# Substitutions in a nanobody against a Limosilactobacillus STAS-like domain

The surface this nanobody covers is mostly helical, with a short strand and a loop alongside, and mixes hydrophobic side chains with lysines and other polar groups. It belongs to a STAS-like domain-containing protein from Limosilactobacillus.

Target sequence: MKKIIVKDLIKSDSATSPEKAEPLYNALVESVNNEEKVSVDFSNLVTITTAFFNSSIGKLYSTYSADTLNKFIKLDGKTLTTLQFDKLKLVMQNAKSKLSENDIQEEID

Starting nanobody: QVQLVESGGGLVQAGGSLRLSCAASGSIGPIIIRGWYRQAPGKQRELVAAILSLGAIHYADSVKGRFTLSRDNAKNTVYLQMNSLKPEDTAVYYCNVDADRDYWGQGTQVTVSS

Structure prediction before any mutation:
């Protein structure tokens, strides 16, 4: 299983903006389109925002079914702090609503 | 109308085990989040364990290594196996399922006597 280390991929310990999320989003799209399983590692990030999570992870739900994403993408929840996990949870909850996605574009934590 | 049916709570001695279960009754949409929260008297509700879409499982630090979250997708059921229970685990435990909307169970009391 391919492993993506977010800190290395974005070359920063601050996962704070939609622009910084783009490399992760693109890598996940590539893995799903190639039918390759991938694990995402969030270790050693000082800051992760809901904007980053939405633009890298939440955005995938606009293109792919939940079943497809669940088949190929595994997020390593143990590499998140509880606070970071709560931000991911909020983004996942809002990914099912287009109106809520607009609200996530703003930093809310 | 969807309801969450919680079971498995009760009174147990310290060091004991309980298994909570939460089954969704009715038809729900794609499930994004399933998990357990707890609330002790005079405290705020806190996350115990949850599994998100994409397999992200998280446990509160206070329960890691003692509690195990599992699921049976065919039955729309999530389980919380609680081992090595301590008096500080005493709380009302709430099942949470977020799918087409956010569903909460009625709560089941877990009491751990010393």
């Amino acid at each position: 299983m391919k492993k993506i280390i977010v800190k290395d991929l974005i070359k920063s310990d601050s996962a704070t903006s939609p622009e910084k999320a783009e490399p992760l989003y693109n890598a996940l799209v590539e893995s799903v389109n190639n039918e390759e399983k991938v694990s995402v590692d969030f270790s050693n990030l000082v800051t992760i925002t809901t904007a980053f999570f939405n633009s890298s992870i939440g955005k995938l739900y606009s293109t792919y079914s939940a079943d497809t994403l669940n088949k190929f993408i595994k997020l390593d929840g143990k590499t998140l702090t509880t606070l970071q996990f709560d931000k991911l949870k909020l983004v996942m909850q809002n990914a099912k609503s287009k109106l809520s996605e607009n609200d996530i574009q703003e930093e809310i934590d | 109308q969807v309801q969450l049916v919680e079971s498995g709570g009760g009174l147990v001695q310290a060091g004991g085990s309980l298994r909570l279960s939460c089954a969704a009754s009715g038809s729900i949409g794609p499930i994004i989040i399933r998990g357990w929260y707890r609330q002790a008297p005079g405290k705020q509700r806190e996350l115990v364990a949850a599994i998100l879409s994409l397999g992200a499982i998280h446990y509160a630090d206070s329960v890691k290594g003692r509690f195990t979250l599992s699921r049976d997708n065919a039955k729309n059921t999530v389980y919380l196996q609680m081992n090595s229970l301590k008096p500080e685990d005493t709380a009302v435990y709430y099942c949470n399922v977020d799918a087409d909307r956010d569903y909460w169970g009625q709560g089941t009391q877990v009491t751990v006597s010393s």

All structures and outcomes here are computed predictions, not measurements. Numbering runs sequentially along each chain, without an antibody scheme.

At the start, CDR2 lies across the target's Leu69 to Met92 region, CDR1 meets its Lys89, Met92 and Gln93, and CDR3 reaches its Gln93 and Lys96. Each mutant is built on the running best and compared with it, and only improvements are carried forward.

## Gly55 to Arg

Predicted binding strength for the Gly55 to Arg mutant is far lower than for the starting design. This CDR2 glycine only grazes the target's Leu75, and with arginine there is no reliable pose to inspect. The loop may need glycine's small size or its backbone freedom.

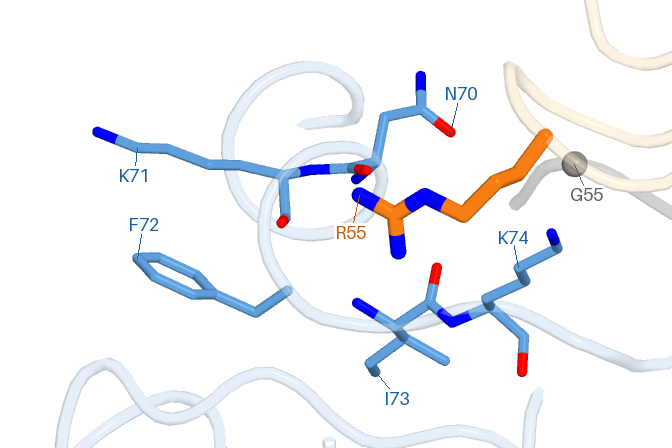
Gly55 to Arg, overlaid on the earlier pose near target Asn70 to Lys74, with the old side chain gray, the new one orange and target residues blue. Each close-up shows one of several predicted models, with close polar atoms joined by dashes; some don't hold up in repeat predictions, and the text doesn't count them.

## Leu54 to Phe

Carrying Leu54 to Phe, the binder is expected to attach less firmly. Leu54, in CDR2, nestles among the target's Leu69, Asn70, Ile73, Leu75 and Met92, while its backbone hydrogen-bonds to Asn70 and the Leu75 backbone. The mutant cannot be placed with confidence, perhaps because a rigid ring fits this pocket poorly.

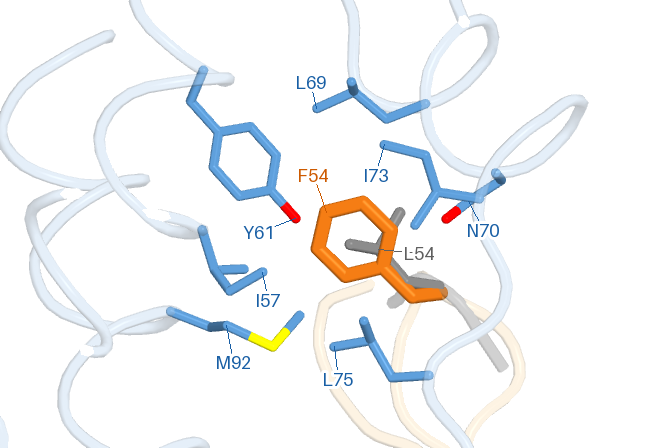
Leu54 to Phe, with target Leu69, Ile73, Leu75 and Met92.

## Leu54 to Ile

After Leu54 to Ile, the binder shows a predicted loss in affinity. Isoleucine keeps the target's Leu69, Leu75 and Met92 and the hydrogen bond to Asn70, but loses packing with Asn70 and Ile73 and the backbone bond to Leu75. The two side chains are isomers, so branching next to the backbone is the likely problem.

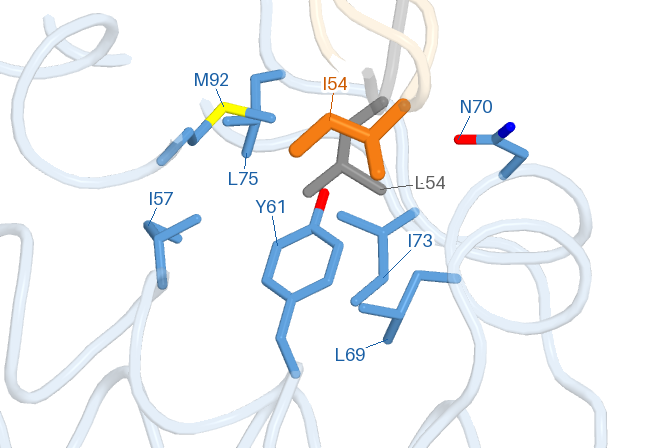
Leu54 to Ile, with target Asn70, Ile73 and Leu75.

## Gly55 to Ile

With Gly55 to Ile, modelled binding is sharply reduced. The light touch on the target's Leu75 gives way to an uncertain pose. A hydrophobic side chain fares as poorly as a charged one, pointing to space or loop geometry.

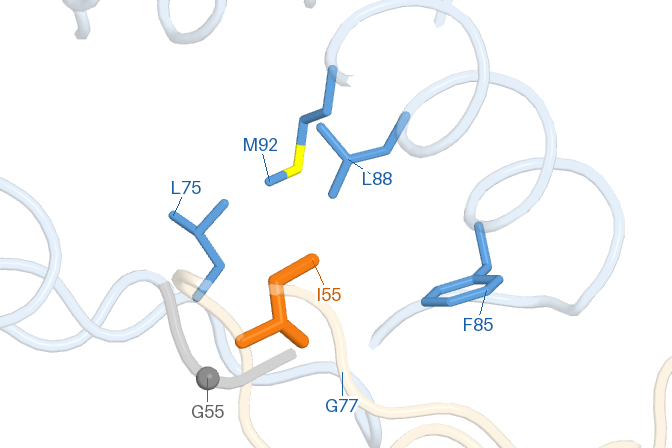
Gly55 to Ile, with target Leu75, Phe85 and Leu88.

## Leu54 to Trp

Leu54 to Trp seems strongly unfavorable to predicted binding. No dependable complex emerges, and the indole is probably too bulky for leucine's place between the target's Leu69, Leu75 and Met92.

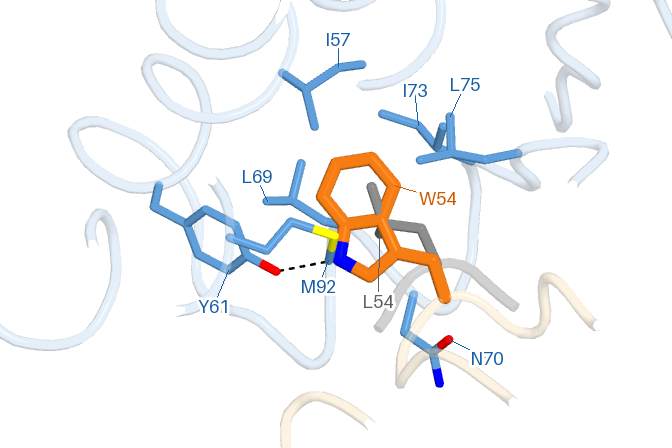
Leu54 to Trp, with target Tyr61, Leu69, Leu75 and Met92.

## Asp98 to Ala

Computed binding strength for the Asp98 to Ala mutant is about level with the running best. This CDR3 aspartate hydrogen-bonds to the target's Gln93 and forms a salt bridge with Lys96, whereas alanine simply rests against Gln93. The binder's Ala99 also loses its backbone bond to Lys96. New contacts may compensate, including binder Pro30 against Lys96 and a hydrogen bond from binder Asp102 to Gln93.

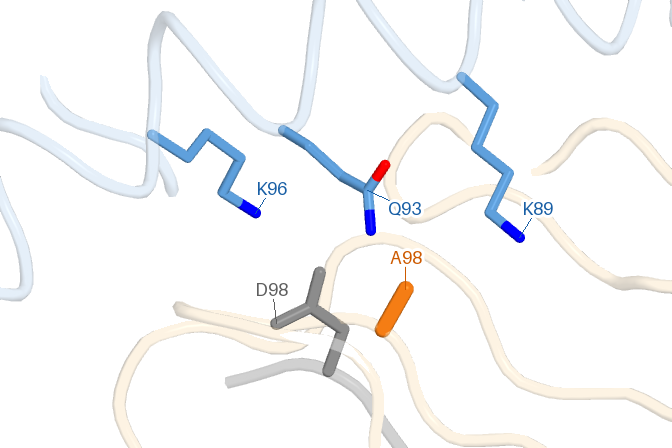
Asp98 to Ala, with target Lys89, Gln93 and Lys96.

## Ile33 to Met

Carrying Ile33 to Met, the binder is predicted to attach more firmly, and this becomes the running best. In CDR1, isoleucine touches the target's Lys89 and Gln93, while methionine keeps only Lys89. Elsewhere, the binder's Ile32, Ser53 and His58 pick up Gln93, Met92 and Thr81 respectively, although Asp98 and Ala99 lose their bonds to Lys96. A flexible, unbranched side chain may let its neighbors settle better.

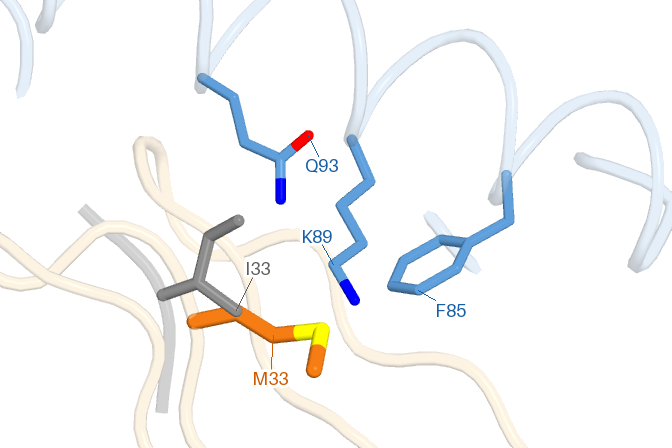
Ile33 to Met, with target Phe85, Lys89 and Gln93.

## Leu54 to His

After Leu54 to His, computed affinity falls steeply. The mutant has no trustworthy pose. A polar ring is plausibly a poor replacement for leucine against the target's Leu69, Leu75 and Met92.

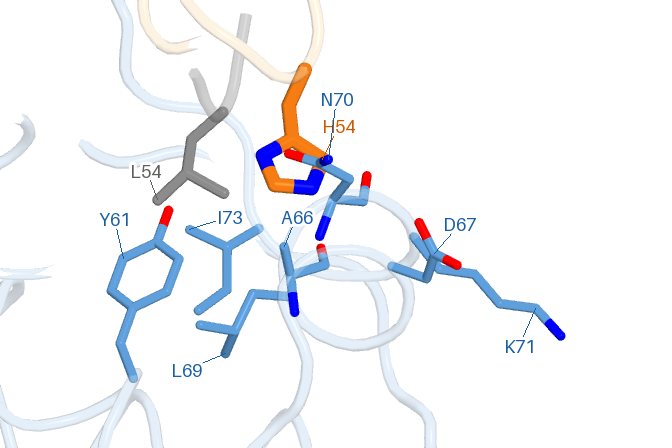
Leu54 to His, overlaid on the earlier pose near target Tyr61, Leu69 and Asn70.

## Ile31 to Leu and Ser53 to Ala

With Ile31 to Leu and Ser53 to Ala, predicted binding is essentially unchanged. Both Ile31 in CDR1, through its backbone, and Ser53 in CDR2 hydrogen-bond to the target's Lys96. Those bonds disappear, but Ala53 stays against Met92 and the binder's Ala99 regains its bond to Lys96. That lysine seems to accept interchangeable partners.

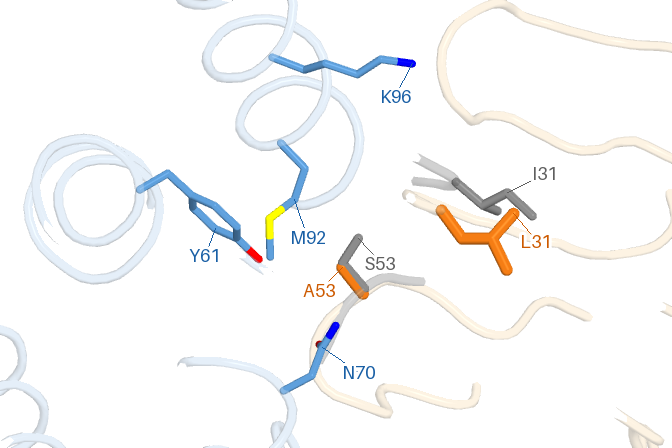
Ser53 to Ala and Ile31 to Leu, with target Met92 and Lys96.

## Ala56 to Pro

Ala56 to Pro appears highly unfavorable to modelled binding. Proline keeps this CDR2 position against the target's Leu75 and adds Phe85, while the binder's Ser53 trades Met92 for a hydrogen bond to Asn70. These contacts don't explain so large a drop, though proline may strain the loop.

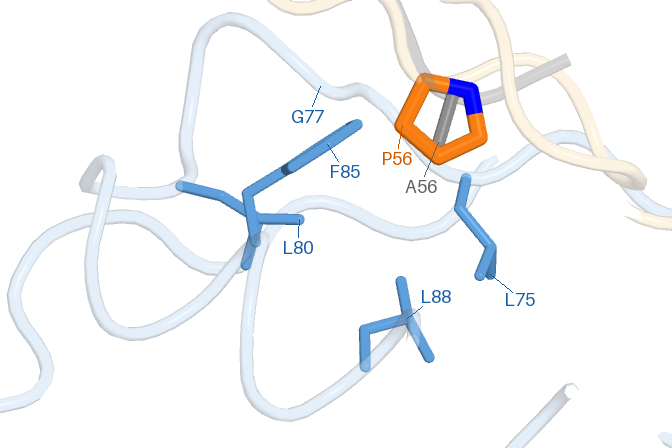
Ala56 to Pro, with target Leu75, Phe85 and Leu88.

## Arg101 to Tyr

Predicted binding strength for the Arg101 to Tyr mutant roughly matches the running best. Neither side chain at this CDR3 position engages the target consistently. The binder's framework Leu47 loses touch with target Phe85, at no evident cost.

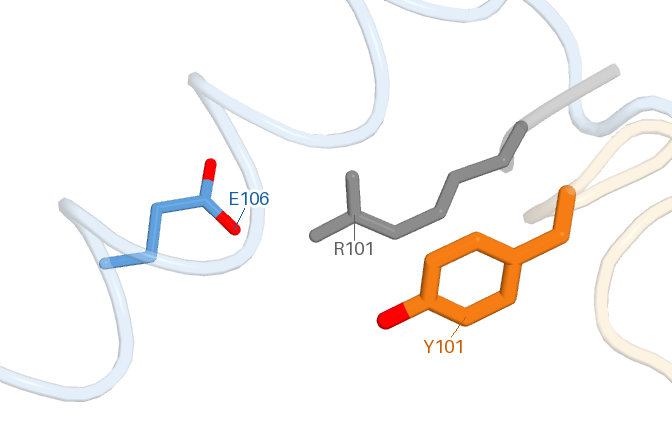
Arg101 to Tyr, with target Glu106.

## Ile32 to Thr and Leu52 to Lys

Carrying Ile32 to Thr and Leu52 to Lys, the binder is expected to attach far less firmly. Ile32 in CDR1 lies against the target's Met92, Gln93 and Lys96, and Leu52 in CDR2 against Phe85, Leu88 and Lys89. The mutant yields no reliable pose. Both substitutions remove hydrophobic surface, and lysine would bring positive charge near Lys89, but their effects cannot be separated.

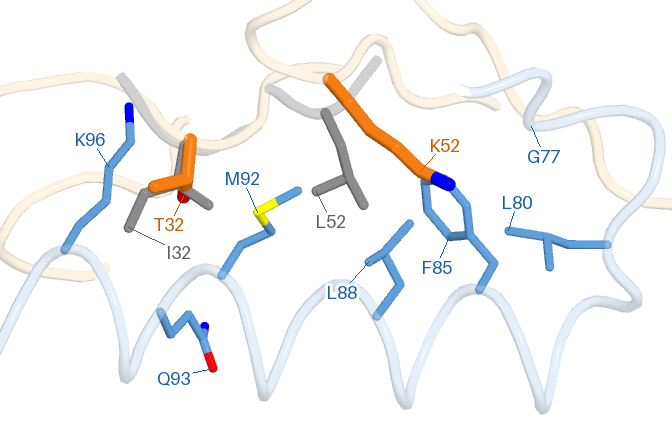
Leu52 to Lys and Ile32 to Thr, overlaid on the earlier pose near target Phe85, Leu88 and Met92.

## Ile57 to Leu and Tyr59 to Asp

After Ile57 to Leu and Tyr59 to Asp, both in CDR2, the binder shows a predicted gain in affinity, and the pair is kept. Leu57 preserves the backbone-to-backbone hydrogen bond with the target's Lys78 and adds packing against it. Tyr59 has no lasting contact, while Asp59 just reaches Lys78, where negative charge could help. The pose also moves, and the binder's Ala56 leaves target Leu75, so neither substitution can take sole credit.

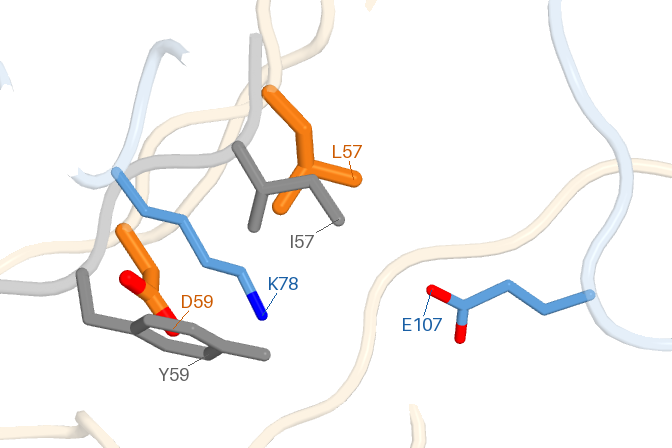
Ile57 to Leu and Tyr59 to Asp, with target Lys78 and Glu107.

## Leu54 to Phe in the updated binder

With Leu54 to Phe in this background, computed binding is greatly reduced. Phenylalanine keeps both backbone hydrogen bonds and adds the target's Ile57, Tyr61 and Ile73, while losing packing with Asn70. The binder shifts, its Ala56 returning to target Leu75 and its Ser53 leaving Met92. The ring probably fits only by displacing the loop, a reminder that extra contacts need not mean a better fit.

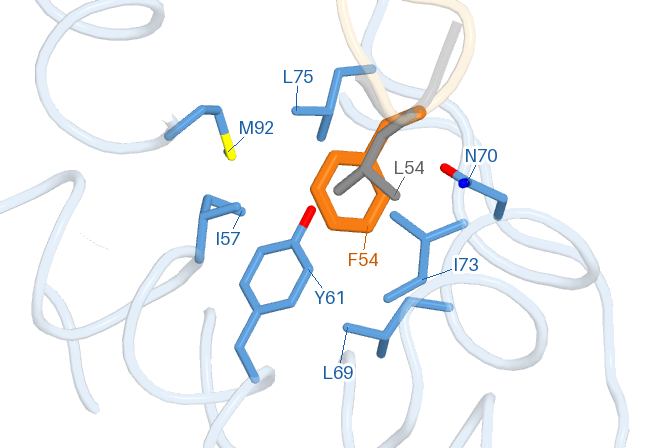
Leu54 to Phe, with target Ile57, Tyr61, Ile73 and Met92.

## Ile31 to Phe and Asp59 to Thr

Together, Ile31 to Phe and Asp59 to Thr seem unfavorable to predicted binding. Phe31 brushes the target's Lys96, where Ile31 now has no stable contact. Thr59 loses the light contact with Lys78, the pose moves, and the binder's Leu57 no longer packs there either. Loosening around Lys78 is a plausible cause, but Phe31 may contribute.

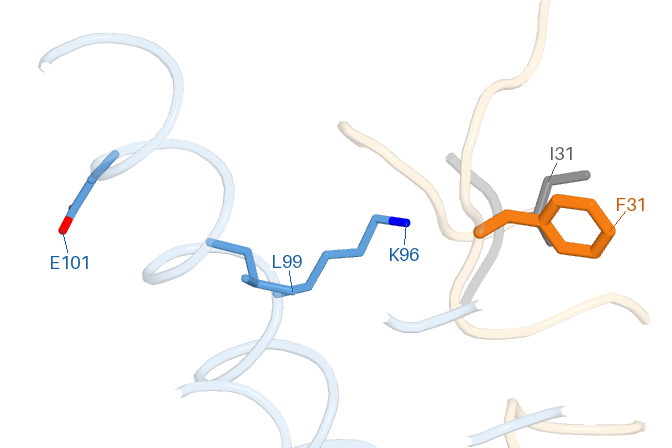
Ile31 to Phe, with target Lys96, Leu99 and Glu101.

## Ser53 to Leu

Predicted binding strength for the Ser53 to Leu mutant is higher, making it the running best. Both residues touch the target's Met92, so no new partner accounts for the gain. Leucine probably covers the methionine more fully than serine, or than the alanine in the earlier neutral pair.

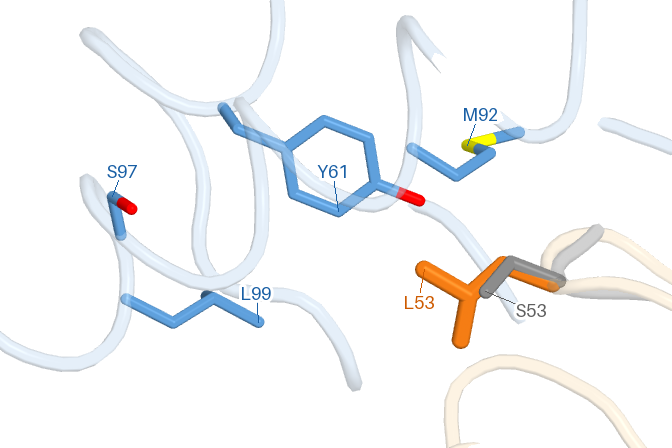
Ser53 to Leu, with target Tyr61, Met92 and Leu99.

## Met33 to Ile

Carrying Met33 to Ile, the binder is expected to attach less firmly. Isoleucine keeps the target's Lys89 and adds Phe85, while the binder's Tyr37 gains a hydrogen bond to Lys89 and its Asp98 stops packing there. The contacts offer no clear explanation, but methionine is now preferred in two backgrounds.

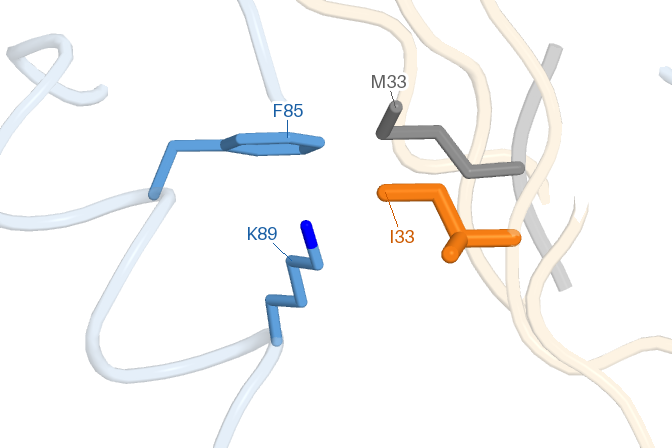
Met33 to Ile, with target Phe85 and Lys89.

## The overall best design

The best design combines Ile33 to Met, Ser53 to Leu, Ile57 to Leu and Tyr59 to Asp. Its interface is confidently modelled, and its predicted binding is far better than the starting nanobody's.

Final sequence: QVQLVESGGGLVQAGGSLRLSCAASGSIGPIIMRGWYRQAPGKQRELVAAILLLGALHDADSVKGRFTLSRDNAKNTVYLQMNSLKPEDTAVYYCNVDADRDYWGQGTQVTVSS

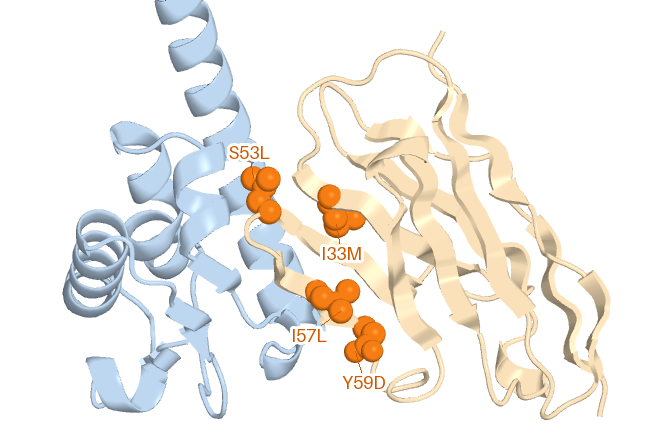
The final complex, with the target pale blue, the binder pale orange and the substituted side chains as orange spheres.

## What this target wants from a binder

The predictions favor a hydrophobic CDR2 of the right shape. Binder Leu54 sits among the target's Leu69, Leu75 and Met92, Leu53 covers Met92, and Leu52 meets Phe85, Leu88 and Lys89. Backbone hydrogen bonds join binder Leu54 to target Leu75 and binder Leu57 to target Lys78. Binder His58, never varied, hydrogen-bonds to the target's Thr82 and the Gly77 and Leu80 backbones.

Around this core, the models favor flexible Met33 against target Lys89, and Leu57 paired with Asp59 near target Lys78. The binder's Asp98 and Arg101 each tolerate the replacement tried, and particular bonds to target Lys96 look dispensable.

The predictions argue against rings or isoleucine at binder position 54, bulk in place of Gly55, proline at 56, and making positions 32 and 52 polar together.